Designing a minibinder for the endoribonuclease YbeY

The target is YbeY from Alphaproteobacteria: MTDIRGGEITVIVDIVCSAWREVGPDLEEVVRAAARTAAVEAGVALPAVAELGVRLCDDAEILVLNRSWRDRDAATNVLAFALNDTVAPGDLMLGDVVVAYETCAAEAKAQQKTLSDHLSHMVVHGTLHLLGFDHQDDDQAEAMEDLERTVLTRLGVADPYLGDEAA

The starting binder is: SADEGLPPEERMKNIVKRIGELEEEIEKLEAQVKEIFEDMAKDDDGDEEREEKRKQRLHLRIVIYLNKAMIKKLTKEYERLLQ

Folding the sequences together gives this model.
């Protein structure tokens, strides 16, 4: 089995909510860079062809998906659907990340960050979930946050967790 | 729901039937995703055609996730009626 580095994964970007285009003309590259960088830093061995999708949608669509999968918190900005489907020898479909515009835009505004930076964080977070990372307990959460910081630093995105400490 | 007013046993039968229908639809959608993937493996598409096929596959997967979410919801209702 031939392994690849995460920078070679195929990232499918589907923009179904046109408001996302406020990020700018490089919206798709922002998403692709976030997903690929997360996969590289995660260090997970992938088969020669690996793919994931990112769907940029609205709150209405993600609400339908979220109501059925998990109901603990009503508001959600991102969902990850891990498939890990071997569609052919050496071809892996990792799954999909779905990101909701209105919730993410409100969060970015409230946290005084650009929508582009917040989107990068959401895509990184979702991609790490597709790769098997989790935040169910305090140790896992800290490890995942540390990895997210590493990825976002490489992307030139400010640390999203700085607001949790006195500056 | 549309099933309110039916006896629990009949509601449970309707749930099982609906889950079966959703499972059959998922199987058909998964076959479509695979067919598009195999079609893309042929080296005769231009860049725009490949991109459109990638988005078609993603769209089909979202429909699959919605159907799976509905199955999960129906399963919870079935278990509630069982008690």

All structures and binding outcomes described here are computed predictions, not measurements.

What happens when the binder's second helix takes the mutations Arg61Phe and Ala69Lys?

Result: Predicted binding is far weaker than for the start, which stays the running best. Binder Arg61 forms a salt bridge with target Asp96, and Ala69 sits against target Ser68. The variant cannot be placed reliably, so either the lost charge or the added bulk could be responsible.

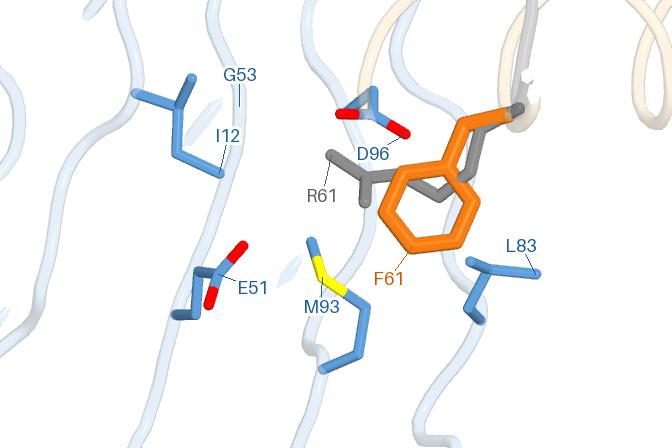
Arg61Phe laid onto the earlier pose, with the old side chain gray, the new one orange, and target residues, including Met93 and Asp96, blue. Throughout, dashed lines are the polar contacts of just the one model drawn; the discussion ignores those that don't recur across predictions.

How do Arg57Tyr and Lys72Arg, on the same helix, fare?

Result: They make predicted binding much weaker, with no dependable placement. Tyrosine cannot keep Arg57's salt bridge to target Glu51, and arginine may disturb Lys72's hydrogen bond to the backbone of target Trp69.

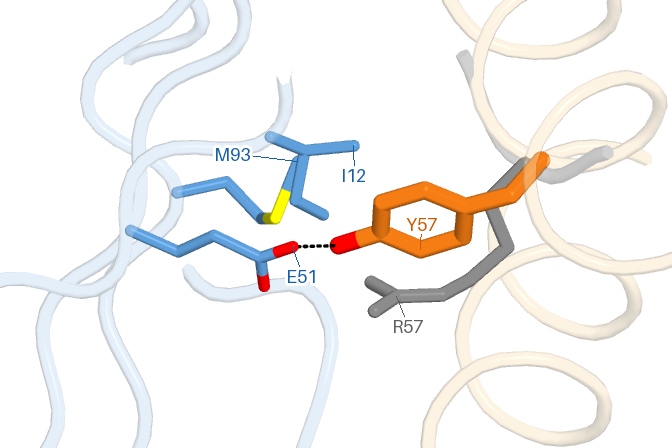
Arg57Tyr near target Ile12, Glu51 and Met93.

What about Lys73Tyr, farther along that helix?

Result: Predicted binding is stronger, and this becomes the running best. Lys73 only grazes target Ser68, and the tyrosine finds no consistent partner, so the contacts do not explain the gain.

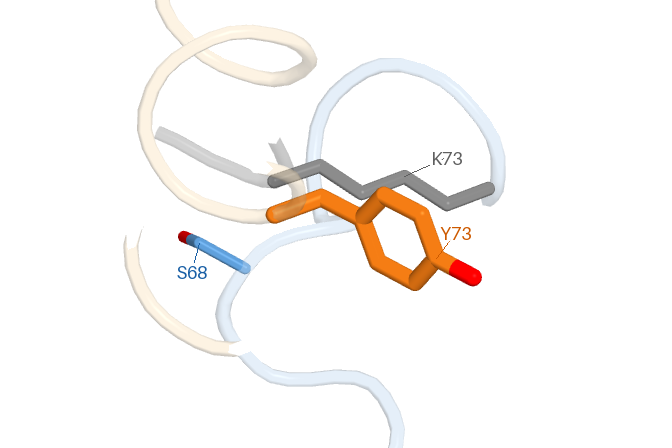
Lys73Tyr near target Ser68.

What if two interface arginines change together, as Arg57Lys and Arg61Lys?

Result: Predicted binding is far weaker. The arginines pair with target Glu51 and Asp96, whereas the lysine design has no reliable placement. Positive charge alone seems insufficient, perhaps because lysine differs in reach and hydrogen-bond geometry.

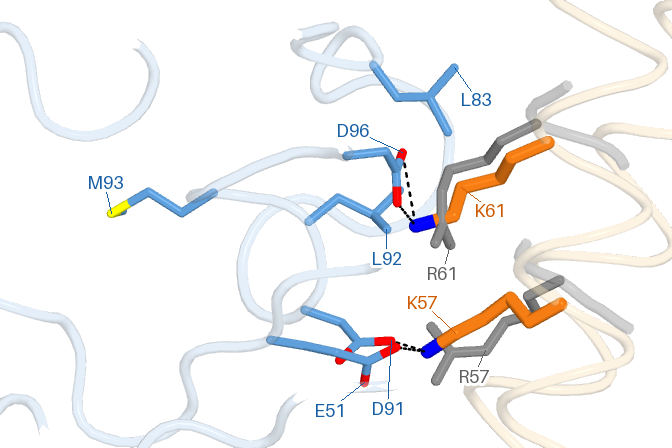
Arg57Lys and Arg61Lys near target Glu51, Met93 and Asp96.

How does the middle of the second helix respond to Ile62Phe and Tyr65Phe?

Result: Much weaker binding is predicted. Phe62 reaches beyond target Arg55 to residues including Phe81 and Val98, but Phe65 lacks the hydroxyl that bonds to target Asp96, and binder Leu58 leaves target Asp14. The lost hydrogen bond is a plausible cause, though the pairing prevents certainty.

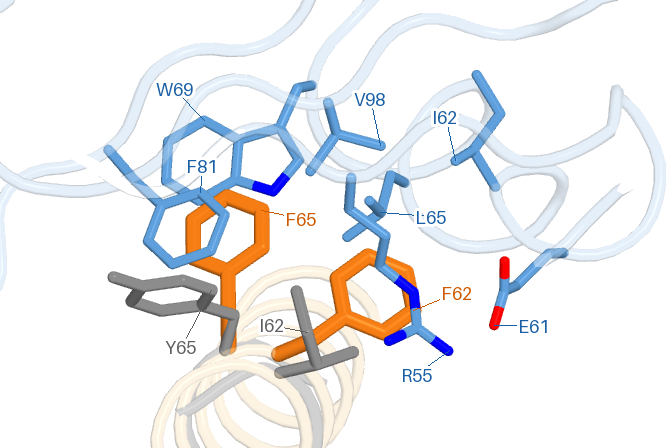
Ile62Phe and Tyr65Phe near target Arg55, Leu65, Phe81 and Val98.

What does Arg61Asn do alone?

Result: Predicted binding is about the same, and the running best keeps arginine. Asparagine replaces the salt bridge to target Asp96 with a hydrogen bond and rests on target Leu83 instead of Met93. A suitable polar partner for Asp96 may matter more than charge.

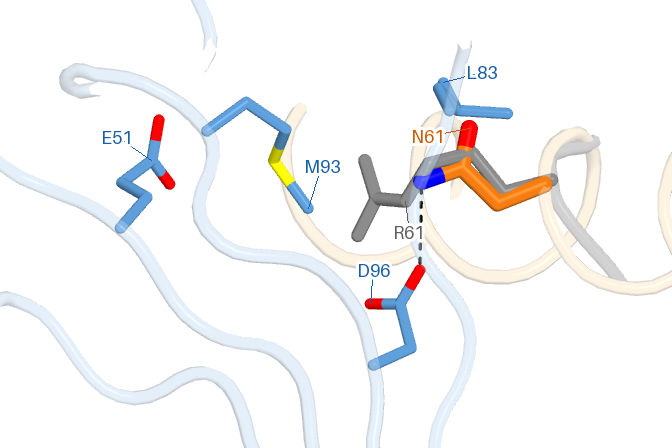
Arg61Asn near target Leu83, Met93 and Asp96.

What follows from Phe37Met in the first helix and Met70Leu in the second?

Result: Predicted binding hardly changes, and neither is kept. Position 37 trades target Ala88 and Asp91 for Val87, while position 70, previously without a steady partner, just brushes target Arg67. Both positions appear tolerant.

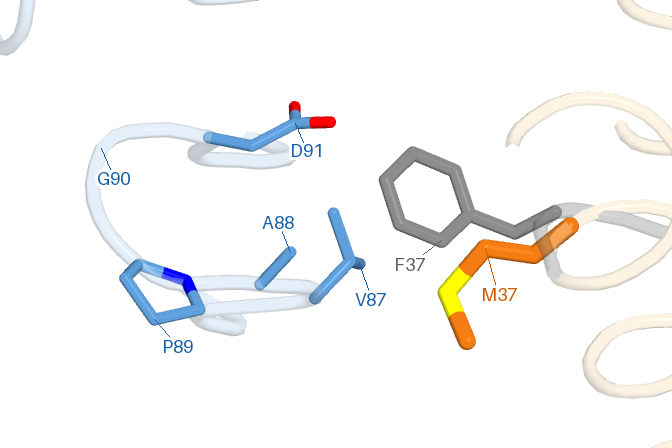
Phe37Met near target Val87, Ala88 and Asp91.

What is the effect of Leu58Thr, in the second helix?

Result: Predicted binding becomes far weaker, and the binder's position is uncertain. Leu58 lies across the target's strands at Ile12, Asp14, Gly53 and Arg55. The shorter, more polar threonine probably cannot fill that space, and it also suits a helix less well.

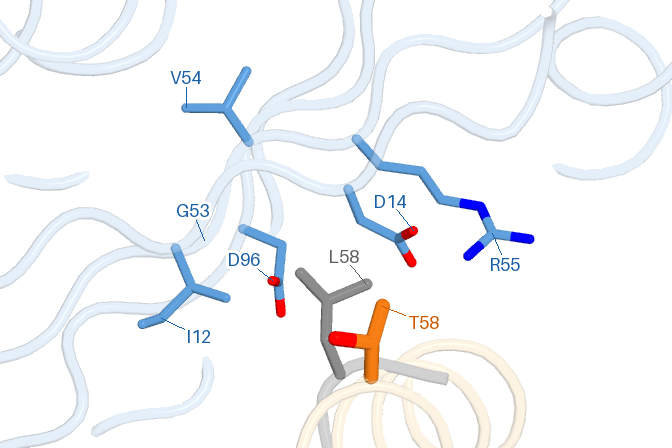
Leu58Thr near target Ile12, Asp14, Gly53 and Arg55.

How about Arg54Ile with Ala69Leu, toward opposite ends of the binding face?

Result: Predicted binding is much weaker, with no trustworthy arrangement of the complex. Isoleucine cannot reproduce Arg54's salt bridge to target Glu51, and leucine may crowd the spot where Ala69 skims target Val64, Leu65, Arg67 and Ser68. Their effects cannot be separated.

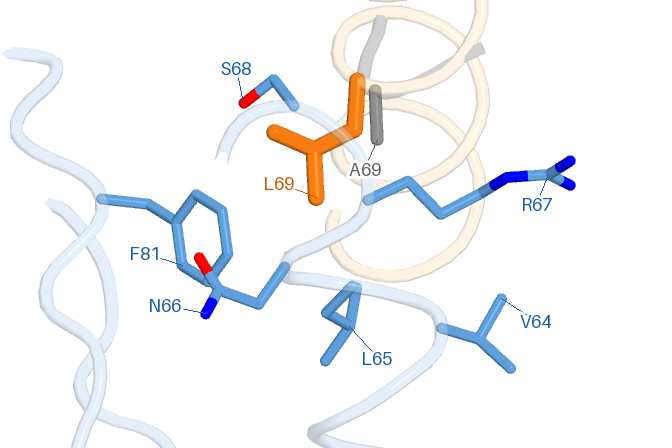
Ala69Leu laid onto the earlier pose, near target Val64, Leu65, Arg67 and Ser68.

What happens when Lys72Asp reverses a charge on the second helix?

Result: Predicted binding is essentially unchanged, so lysine stays. Lys72 rests on target Ser68, while aspartate only skirts it and target Arg67, suggesting that this position contributes little.

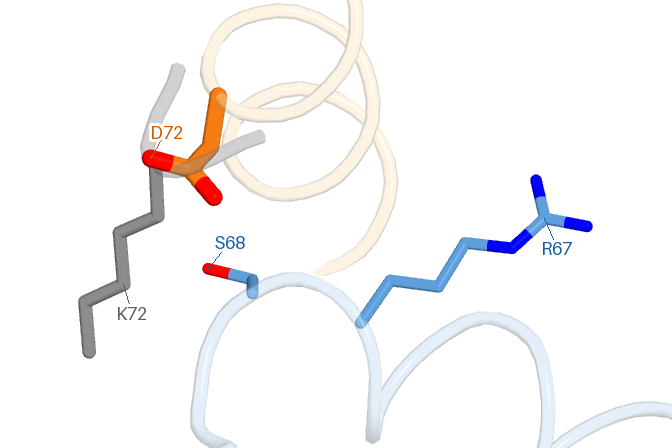
Lys72Asp near target Arg67 and Ser68.

What do Phe37Glu and Glu51Tyr, one on each of these binder helices, bring?

Result: Stronger binding is predicted, and both join the running best. Binder Tyr51 replaces a salt bridge to target Arg32 with a hydrogen bond, lies against target Ile12 and bonds to the backbone of target Val13. Glu37 touches target Val87 but sits near the like-charged Asp85. Tyrosine looks the likelier contributor, although it is not tested alone.

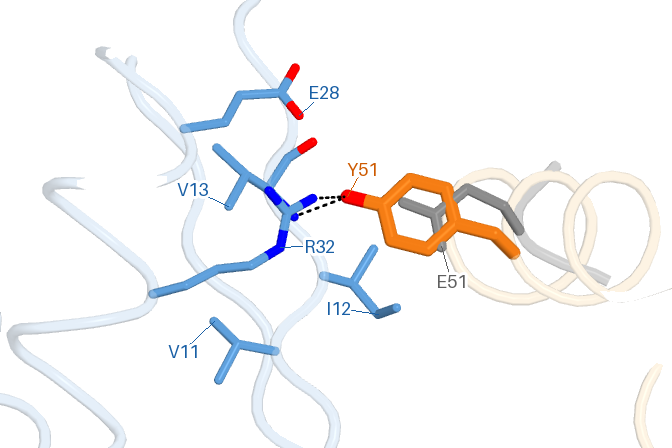
Binder Glu51Tyr near target Ile12, Val13 and Arg32.

How does Arg57Lys behave by itself?

Result: Predicted binding stays about level, and arginine is retained. The salt bridge to target Glu51 fades to a glancing contact, while binder His59 gains a hydrogen bond to target Asp14. The earlier double-lysine loss may therefore stem from Arg61Lys or the combination.

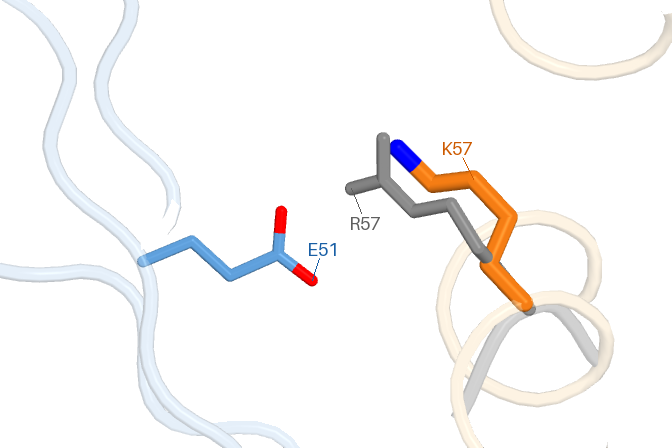
Arg57Lys near target Glu51.

And Arg57Tyr by itself?

Result: Predicted binding is far weaker. Tyrosine gives up the salt bridge and only grazes target Glu51, Val87 and Met93. Since lysine also loses that bridge, the likelier problem is the bulky ring or the missing positive charge.

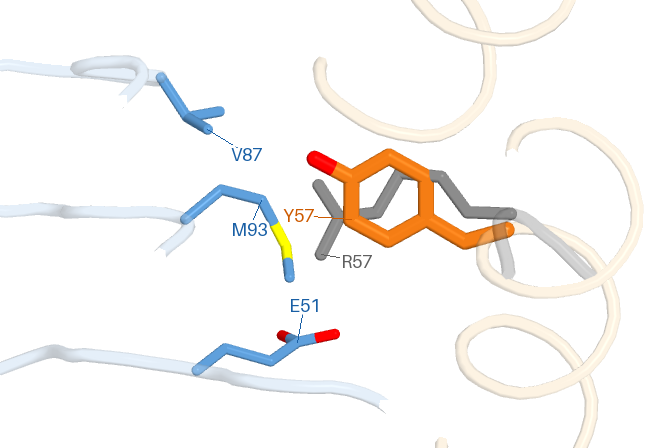
Arg57Tyr near target Glu51, Val87 and Met93.

What comes of pairing Ile62Phe with Ala69Thr?

Result: Predicted binding is weaker. Phe62 spreads from target Arg55 onto Leu65, Phe81, Asp96 and Val98, and Thr69 settles against target Leu65. These added contacts do not explain the decline, though larger side chains may fit poorly here.

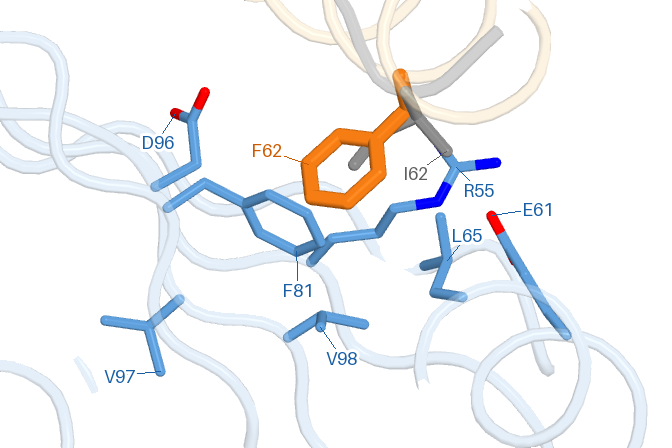
Ile62Phe near target Arg55, Leu65, Phe81, Asp96 and Val98.

Where do Leu58Tyr and Lys68Arg, both in the second helix, lead?

Result: They give much weaker predicted binding. Tyr58 keeps leucine's target neighbours, Arg68 loses a faint touch on target Ser68, and binder Leu66 comes away from target Val64. The larger ring may shift the helix, but the contacts do not settle this.

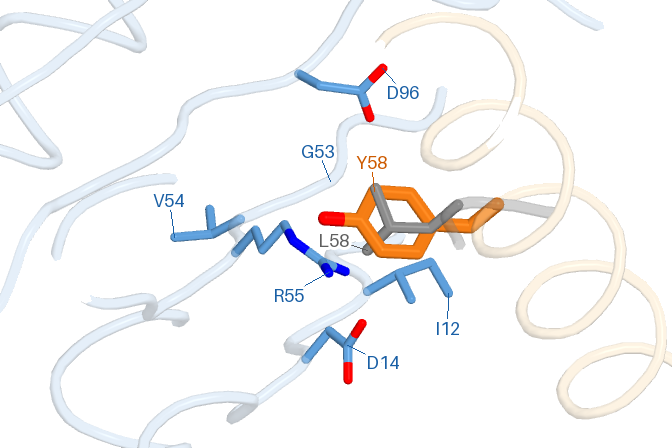
Leu58Tyr near target Ile12, Asp14, Gly53 and Asp96.

What about Glu37Ser in the first helix with Leu66Lys in the second?

Result: Predicted binding is stronger, making this the running best. Lys66 preserves leucine's packing against Val64 and Leu65 on a target helix and adds a salt bridge to target Glu61, despite the nearby positive Arg55. Ser37 barely reaches target Val87 but removes a negative charge near Asp85. Either mutation could help.

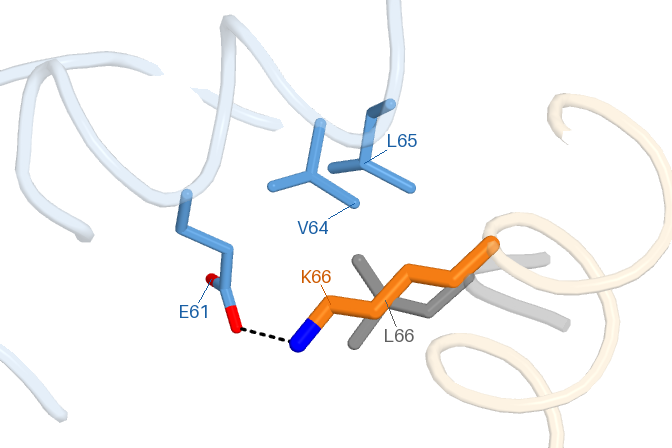
Leu66Lys near target Glu61, Val64 and Leu65.

How does the design respond to Arg61Gly and Lys66Glu?

Result: Far weaker binding is predicted, without a reliable placement, and neither is kept. Glycine offers target Asp96 no side chain and can loosen a helix, while Glu66 would face the like charge of target Glu61. Both are plausible causes.

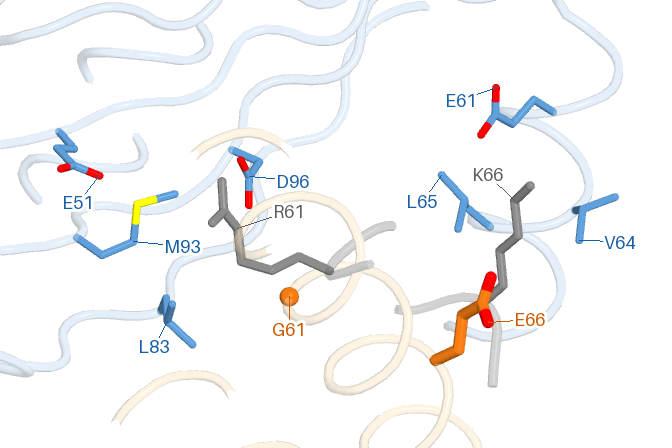
Arg61Gly and Lys66Glu near target Glu61, Val64, Met93 and Asp96.

The best design overall carries Phe37Ser, Glu51Tyr, Leu66Lys and Lys73Tyr. Its interface is modelled with confidence, and its predicted binding is far stronger than that of the start.

Its sequence is: SADEGLPPEERMKNIVKRIGELEEEIEKLEAQVKEISEDMAKDDDGDEERYEKRKQRLHLRIVIYKNKAMIKYLTKEYERLLQ

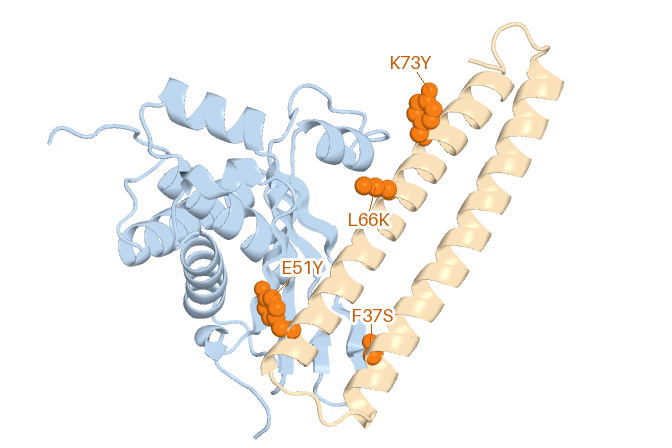
The final complex, with the target pale blue, the binder pale orange, and side chains that differ from the start as orange spheres.

The predictions favor a binder whose second helix carries the interface. Against the target's strands, they favor leucine at binder position 58 and a tyrosine at 51 that both packs and forms hydrogen bonds. The target's acidic residues are best met by positive side chains at 54 and 57 for Glu51, arginine or asparagine at 61 and tyrosine at 65 for Asp96, and lysine at 66 for Glu61. Support for binder positions 51, 54, 65 and 66 comes only from paired mutations. Tyrosine is also favored at 73, where it rests on target Arg67 in the final complex, while positions 37, 70 and 72 appear more forgiving.

The predictions argue against threonine at 58 and tyrosine at 57. Less certainly, because the mutations come in pairs, they also disfavor aromatic rings at 58 or 62, side chains larger than alanine at 69, and changes that deprive target Asp96 of a polar partner.